# An antibody against an acidic face of a DUF2283 domain

The binder covers several strands of the target and the loops between them, a surface where many aspartates and glutamates lie among a few aliphatic side chains. The target is a DUF2283 domain-containing protein from the PVC group, and the binder is an antibody Fv.

Target sequence: MKVIYDKETDTLSIILRPGKVAESDEIRDGLIFDYDKSGRVLSIELLDASEQVKGPQSVEFALAGSE

Starting design: VH: QVQLVQSGAEVKKPGASVKVSCKASGYTFTFHFIHWVRQAPGQGLEWMGWIRPHRGRTNFAQIFQGRVTLTRDTSISTAYMDLNRLKSDDTAVYYCARGNRIRGFPHARAMDVWGAGTTVTVSS VL: DIQMTQSPSSLSASVGDRVTITCQASQDINSYLNWYQQQPGKAPKLLIYDASSLETGVPSRFSGSGSGTDFTFTISSLQPEDIGTYYCQQFKTGTTFGGGTKLEIK

Co-folded model of the target and the binder:
């Protein structure tokens, strides 16, 4: 999984998996999901991300139930 | 079909303003940047700026700061470029162009679809 | 701003020739560079994006390479319809076009 924040455009991009995009949908204002033909989410794009995400230039990753 | 249709030619005097429209069709207008690029007679391409239609975020070339305004009306899928304090060297063809959208590149700015251009002539 | 130096400013070549055009950026732009063709009287057309990726519908005789500051655009075998002016464009910070290369057929 790849997470990219572009400061100039204030766009957060999350790449979940490789594949050809068959359909894109704006689920909520400024939140775009890309799907393959089977309906699997390939990527997520959050526009004007600094209005939604506190500190979009950092991410914490943790497995639930680990120390 | 993805299309960008621009407003017609304009003739202006020095000191005036011009507003060029760019109507998008065949795609989701809010998913892509709109760039504005001009070309003076016999000259190369000159980038002016982009607008992201979603909330109207803009970015401008330094030389156009304070003279160009980029706006859009998402209800009619139309972008606008206003250039004020016109001078004779602003005579050019003004293009709108759609920025491509490529996964993993949140600012992919390859201009994959272009309007036909709007000729603006500034003469005294 | 990032400046783009494109060479040559013009060239003349024969059908079947290999044509090479270069762009140099004033600072490292990674692979954030595109190539466009503008035929006489027409709007520009995207050929290559991200330095080396061929746009859909563009013939395979067109190619791009390079990264960092030095970039090359190549037509492997020039065709009559390739006449026009070619532009590079950086998109690392803002956007800057090169000065263009006018290509004529002998």
């Amino acid at each position: 999984m790849k997470v990219i924040y572009d400061k100039e455009t204030d766009t957060l991009s999350i790449i979940l998996r490789p594949g050809k995009v068959a359909e894109s949908d704006e689920i909520r204002d400024g939140l775009i999901f890309d799907y393959d033909k089977s309906g699997r989410v390939l990527s997520i794009e959050l526009l004007d991300a600094s209005e939604q995400v506190k500190g979009p230039q950092s991410v914490e990753f943790a497995l639930a139930g680990s120390e | 079909q993805v299309q960008l249709v621009q407003s017609g030619a304009e003739v202006k005097k020095p000191g005036a303003s011009v507003k060029v429209s760019c109507k998008a069709s065949g795609y989701t207008f809010t998913f892509h940047f709109i760039h504005w690029v001009r070309q003076a007679p016999g000259q190369g391409l000159e980038w002016m700026g982009w607008i992201r239609p979603h909330r109207g975020r803009t970015n401008f070339a330094q030389i156009f700061q304070g003279r160009v305004t980029l706006t859009r009306d998402t209800s009619i899928s139309t972008a606008y470029m206003d250039l004020n304090r016109l001078k004779s060297d602003d005579t050019a063809v003004y293009y709108c162009a759609r920025g491509n959208r490529i996964r993993g590149f949140p600012h992919a700015r390859a201009m994959d679809v272009w309007g036909a251009g709007t000729t603006v002539t500034v003469s005294s | 701003d990032i400046q783009m130096t494109q060479s040559p400013s013009s060239l003349s070549a024969s059908v079947g020739d290999r044509v090479t055009i270069t762009c140099q950026a004033s600072q490292d732009i990674n692979s954030y560079l595109n190539w466009y063709q503008q035929q006489p009287g027409k709007a520009p057309k995207l050929l290559i994006y991200d330095a080396s990726s061929l746009e859909t519908g563009v013939p395979s005789r067109f190619s791009g390479s390079g990264s960092g500051t030095d970039f090359t655009f190549t037509i492997s075998s020039l065709q009559p319809e390739d006449i026009g002016t070619y532009y590079c464009q950086q998109f690392k910070t803002g956007t800057t076009f090169g000065g263009g290369t006018k290509l004529e057929i002998k």

Every structure and binding outcome here is computed, and nothing has been measured. Each step makes substitutions in the working design, the best so far. Numbering runs sequentially along each chain rather than following an antibody scheme.

## The CDR-H3 and CDR-H2 loops

Problem: How does heavy-chain R103I/H107F alter the way the binder recognises the target?

Solution: Predicted recognition is essentially unchanged, so the working design stays. In CDR-H3, heavy-chain Arg103 hydrogen-bonds to the backbone of target Arg17 and Gly19, whereas isoleucine rests against target Val21 and Leu42. Heavy-chain His107 hydrogen-bonds to target Asp6, which phenylalanine only grazes. New hydrophobic contact may offset the lost polar bonds.

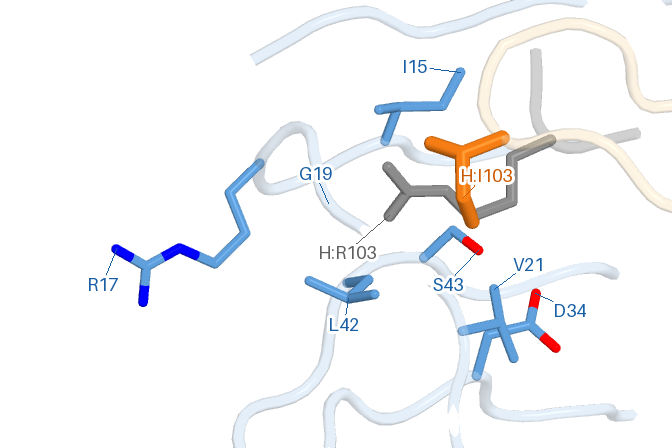
Heavy-chain R103I, with the old side chain gray, the new one orange, and target residues including Arg17, Gly19, Val21 and Leu42 blue. Each close-up shows one of several predicted models, with close polar atoms joined by dashes; the discussion ignores those that don't recur across predictions.

Problem: Is heavy-chain R52G/H54N a favourable change for binding?

Solution: No, it is predicted to be unfavourable. In CDR-H2, heavy-chain Arg52 hydrogen-bonds to target Thr11 and the Thr9 backbone, while heavy-chain His54 bonds to target Asp29, Asp48 and the Gly30 backbone. The variant cannot be placed reliably on the target, so its contacts are unknown. Shortening two well-connected side chains plausibly removes an anchor.

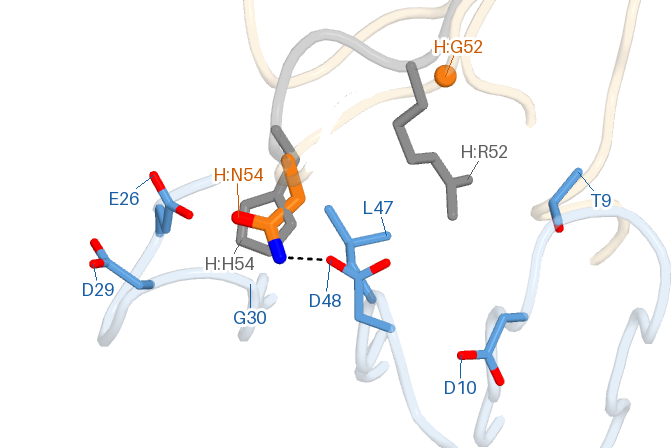
Heavy-chain R52G/H54N near target Thr9, Asp29, Gly30 and Asp48.

## Around target Ile32 and Gly30

Problem: Is the binder any worse than the working design after heavy-chain F31W?

Solution: No, it is predicted to bind better, and Trp31 enters the working design. In CDR-H1, heavy-chain Phe31 lies against target Ser24, Asp25, Glu26 and Ile32. Tryptophan keeps that footprint and adds a hydrogen bond to Glu26, so its indole NH probably suits this partly acidic patch. Heavy-chain Arg101 also gains contact with target Ile32.

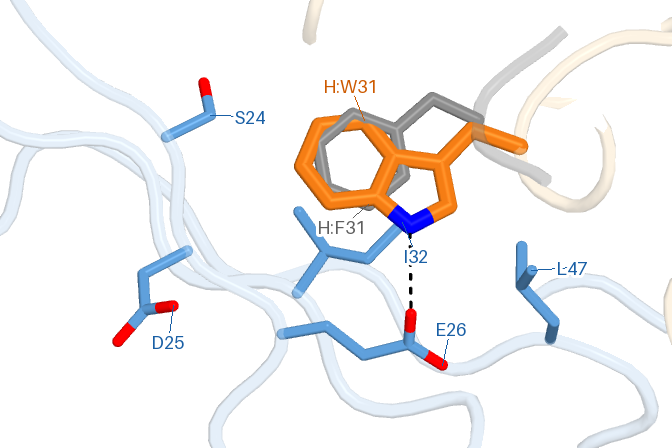
Heavy-chain F31W beside target Ser24, Asp25, Glu26 and Ile32.

Problem: Following heavy-chain R101K, how does the binder compare with the working design?

Solution: It is predicted to bind far worse. In CDR-H3, heavy-chain Arg101 forms salt bridges with target Asp34 and Glu45 and leans on target Ile32. Lysine keeps both bridges but loses Ile32, and heavy-chain His54 loses its bond to the target's Gly30 backbone. Charge alone seems insufficient; arginine's reach and flat guanidinium group may matter too.

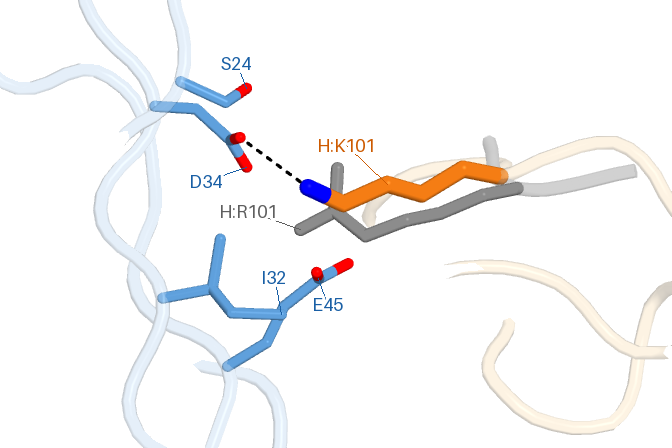
Heavy-chain R101K with target Ile32, Asp34 and Glu45.

Problem: What does heavy-chain H54R with light-chain K92P do to recognition?

Solution: Predicted recognition worsens sharply. Arginine forms salt bridges with target Asp29, Asp48 and Glu51, but lacks histidine's bond to the Gly30 backbone. Heavy-chain Pro106 also loses contact with target Ile4 and Asp6. Light-chain position 92, in CDR-L3, only brushes target Glu8 either way. Bulkier arginine may shift the fit, or proline may distort its loop; this step cannot separate them.

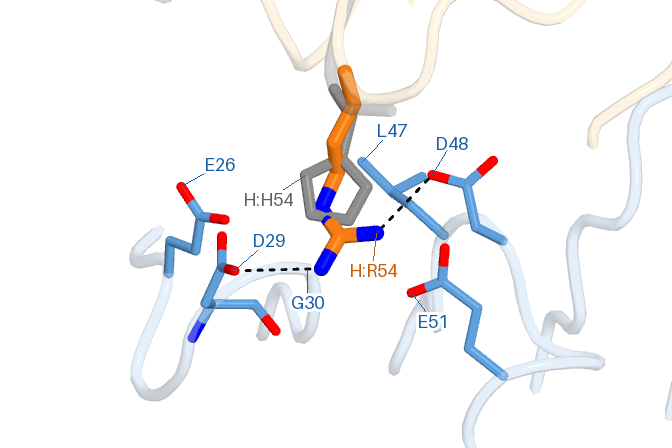
Heavy-chain H54R among target Asp29, Gly30, Asp48 and Glu51.

## CDR-H1 and the middle of CDR-H3

Problem: Would heavy-chain F33L/N100L count as a favourable change?

Solution: Yes, the prediction is favourable, and both substitutions are carried forward. Heavy-chain Leu33, in CDR-H1, touches target Thr9 as phenylalanine does, while position 100, in CDR-H3, makes no lasting contact before or after. Heavy-chain Arg109 gains salt bridges with target Asp6 and Glu8, although a few other contacts disappear. The benefit may be indirect, through loop shape, and neither substitution can claim it alone.

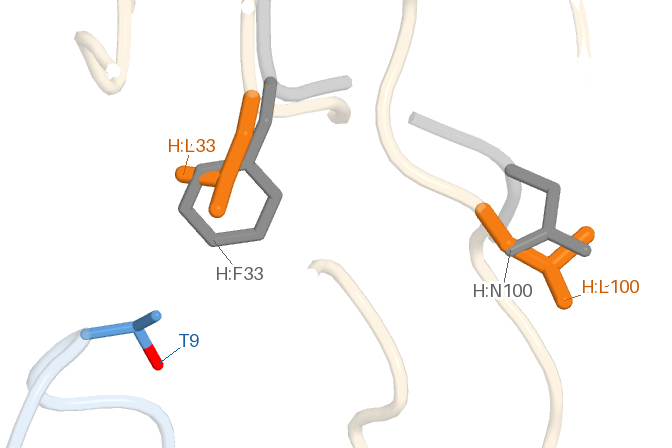
Heavy-chain F33L/N100L with target Thr9.

Problem: Does heavy-chain W31K leave a worse binder than the working design?

Solution: Yes, it is predicted to bind far worse. Lysine hydrogen-bonds to the backbone of target Ser24, but gives up tryptophan's packing and its bond to target Glu26. Heavy-chain Leu33 also leaves target Thr9. Even on an acidic surface, a flexible cation appears to be a poor replacement for a broad ring.

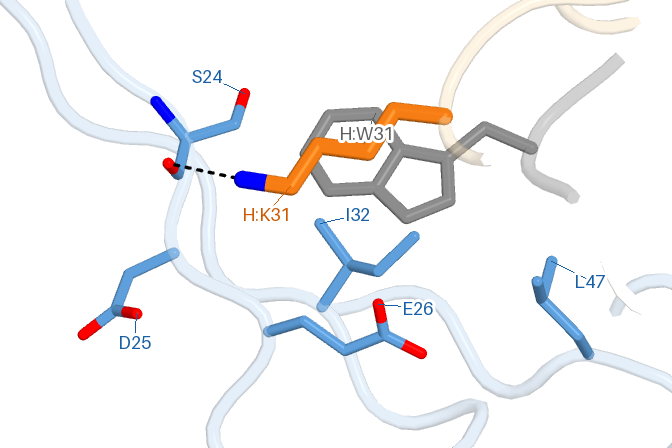
Heavy-chain W31K beside target Ser24, Glu26 and Ile32.

Problem: With heavy-chain R103I and light-chain E55H, how does binding compare with that of the working design?

Solution: It is predicted to be better, and both join the working design. Heavy-chain Ile103 gives up arginine's backbone hydrogen bonds but still meets target Val21 and Asp34. Light-chain position 55, in CDR-L2, has no stable target contact, though removing its negative charge could ease repulsion. R103I also appears in the neutral first step, with a different partner and background, so its own contribution remains uncertain.

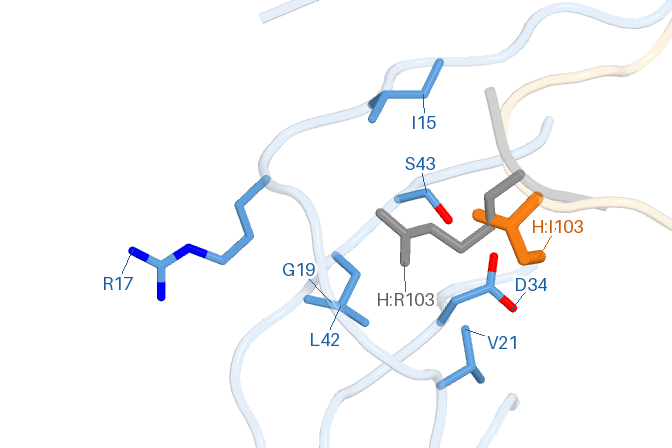
Heavy-chain R103I near target Arg17, Gly19, Val21 and Asp34.

Problem: How does heavy-chain R101N affect recognition of the target?

Solution: Predicted recognition becomes much worse. Asparagine hardly reaches target Glu45, and arginine's salt bridges and its contact with target Ile32 are gone. Heavy-chain Pro106 also loses target Asp6 and Thr11. A short, neutral amide presumably cannot span the acidic pair.

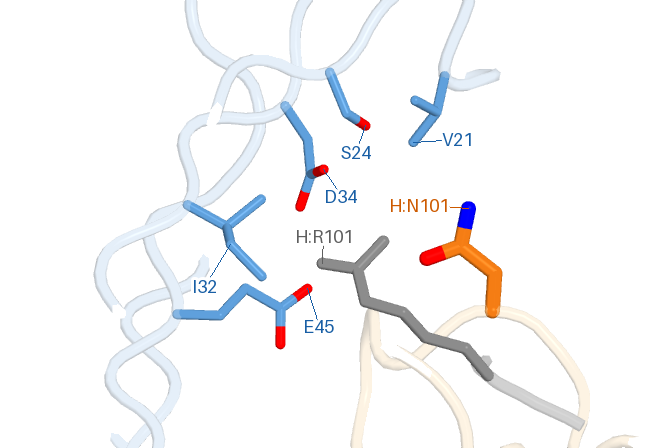
Heavy-chain R101N with target Ile32, Asp34 and Glu45.

Problem: Can you say whether heavy-chain R101E favours binding?

Solution: It is predicted to be strongly unfavourable. Glutamate holds none of arginine's contacts, and heavy-chain Ile103 loses target Val21. Repulsion from target Asp34 and Glu45 is likely, but lysine and asparagine also fare badly, so the loss of arginine itself may be explanation enough.

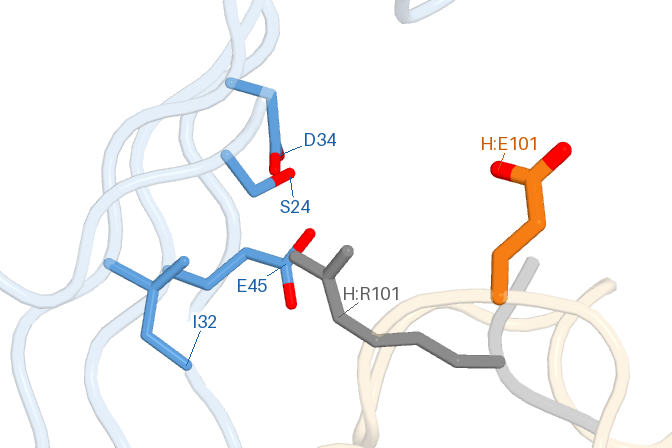
Heavy-chain R101E with target Ser24, Ile32, Asp34 and Glu45.

## The target's Thr9 loop and neighbouring strands

Problem: After heavy-chain W50Y/R52F, is the binder worse than the working design?

Solution: Yes, its predicted binding is far worse. In CDR-H2, heavy-chain Tyr50 keeps tryptophan's contact with target Thr9 and hydrogen-bonds to target Glu8. Heavy-chain Phe52 still touches target Thr9 and Leu47, but cannot make arginine's hydrogen bonds to Thr9 and Thr11 or its salt bridge with Asp48. Those polar losses are a likely cause, although W50Y may contribute.

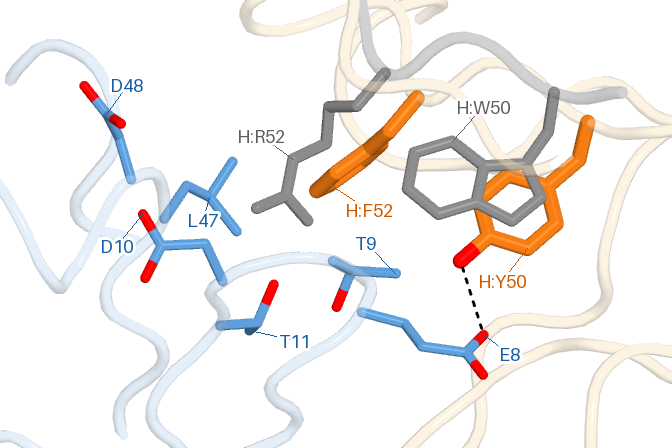
Heavy-chain W50Y/R52F around target Glu8, Thr9, Thr11, Leu47 and Asp48.

Problem: Following heavy-chain R52A/G104S, how does the binder measure up to the working design?

Solution: It is predicted to bind worse. Heavy-chain Ala52 retains none of arginine's contacts, and heavy-chain Arg57 loses its bonds to the backbone of target Lys7 and Glu8. In CDR-H3, heavy-chain Gly104 skims target Ile4 and Ile15, while serine makes no persistent contact. Every variant lacking Arg52 falls behind, which suggests it matters, though each carries a second substitution.

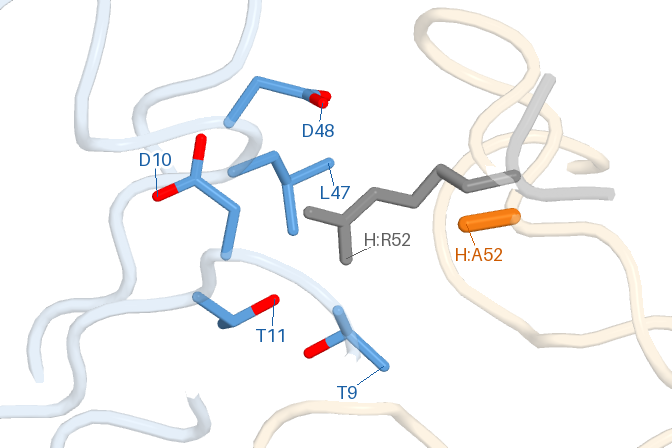
Heavy-chain R52A near target Thr9, Thr11, Leu47 and Asp48.

Problem: How does heavy-chain R101L with light-chain K92N change recognition?

Solution: Predicted recognition worsens greatly. Leucine cannot form salt bridges and, although hydrophobic, does not even retain target Ile32. Light-chain Asn92 only grazes target Glu8, as lysine does. Given the single substitutions at heavy-chain position 101, losing arginine is the likelier cause.

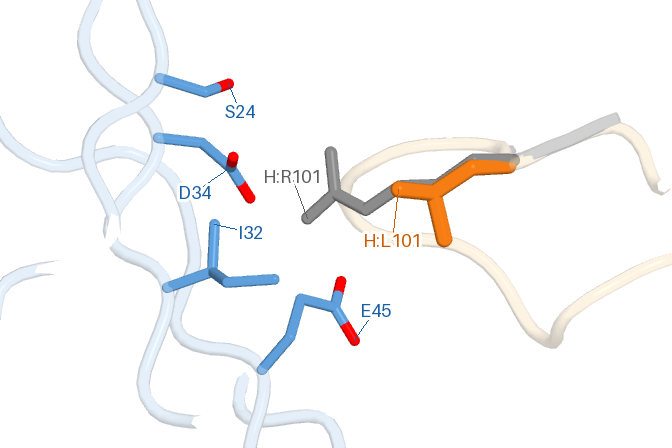
Heavy-chain R101L with target Ile32, Asp34 and Glu45.

Problem: Is heavy-chain W31S favourable for binding the target?

Solution: No, it is predicted to be highly unfavourable. Serine keeps target Ile32 but loses Ser24, Asp25 and Glu26. Heavy-chain Thr30 picks up a hydrogen bond to target Glu26, apparently without making up the loss. As with lysine, the missing aromatic surface is the probable reason.

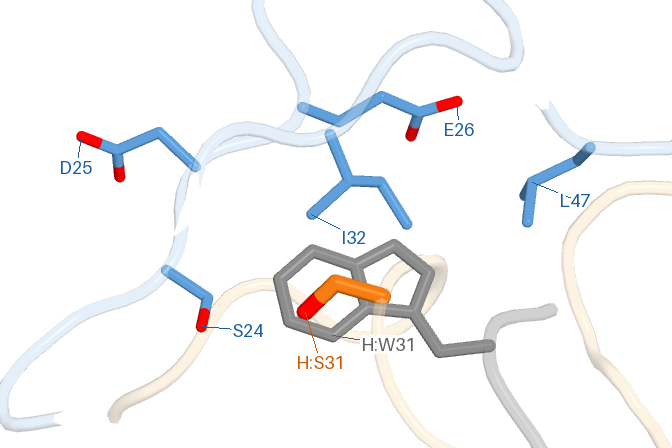
Heavy-chain W31S beside target Ser24, Asp25, Glu26 and Ile32.

Problem: Does heavy-chain T28L make for a worse binder than the working design?

Solution: Yes, it is predicted to bind far worse. In CDR-H1, heavy-chain Thr28 makes only glancing contact with target Glu26, and leucine has no consistent contact. Heavy-chain Arg101 also loses target Ile32. These small changes do not readily explain so large a drop.

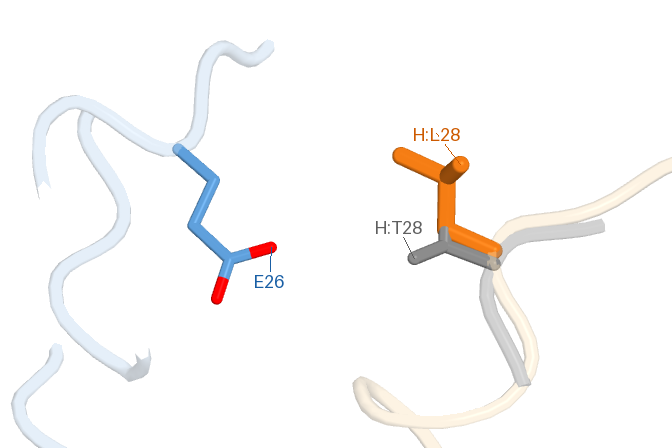
Heavy-chain T28L near target Glu26.

## The interface as a whole

The best design comes from the eighth step and carries heavy-chain F31W/F33L/N100L/R103I and light-chain E55H. It is predicted to bind far better than the starting design, with a confidently modelled interface.

Final design: VH: QVQLVQSGAEVKKPGASVKVSCKASGYTFTWHLIHWVRQAPGQGLEWMGWIRPHRGRTNFAQIFQGRVTLTRDTSISTAYMDLNRLKSDDTAVYYCARGLRIIGFPHARAMDVWGAGTTVTVSS VL: DIQMTQSPSSLSASVGDRVTITCQASQDINSYLNWYQQQPGKAPKLLIYDASSLHTGVPSRFSGSGSGTDFTFTISSLQPEDIGTYYCQQFKTGTTFGGGTKLEIK

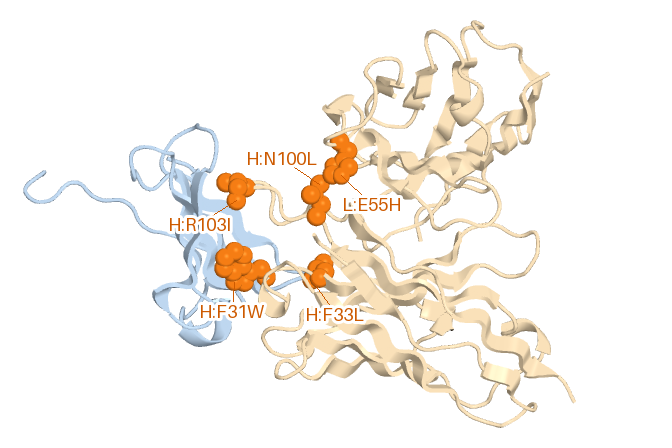
The final complex, with the target pale blue, the binder pale orange, and side chains that differ from the start as orange spheres.

The predictions favour a large aromatic residue at heavy-chain position 31, best of those tried being tryptophan, which covers target Ser24 to Glu26 and Ile32 and hydrogen-bonds to Glu26. They favour arginine specifically at heavy-chain position 101, bridging target Asp34 and Glu45 while touching Ile32.

With less certainty, because the substitutions come in pairs, they favour heavy-chain Arg52 against target Thr9, Thr11 and Asp48, and heavy-chain His54 beside target Asp29 and Gly30. Heavy-chain Pro106, His107 and Arg109 cover the region around target Asp6, while heavy-chain positions 33 and 103 accept aliphatic side chains.

The predictions argue against giving up the ring at heavy-chain position 31, replacing Arg101 or Arg52, or putting leucine at position 28. They also caution against adding positive charge indiscriminately: this acidic target appears to reward it where the side chain's shape also fits.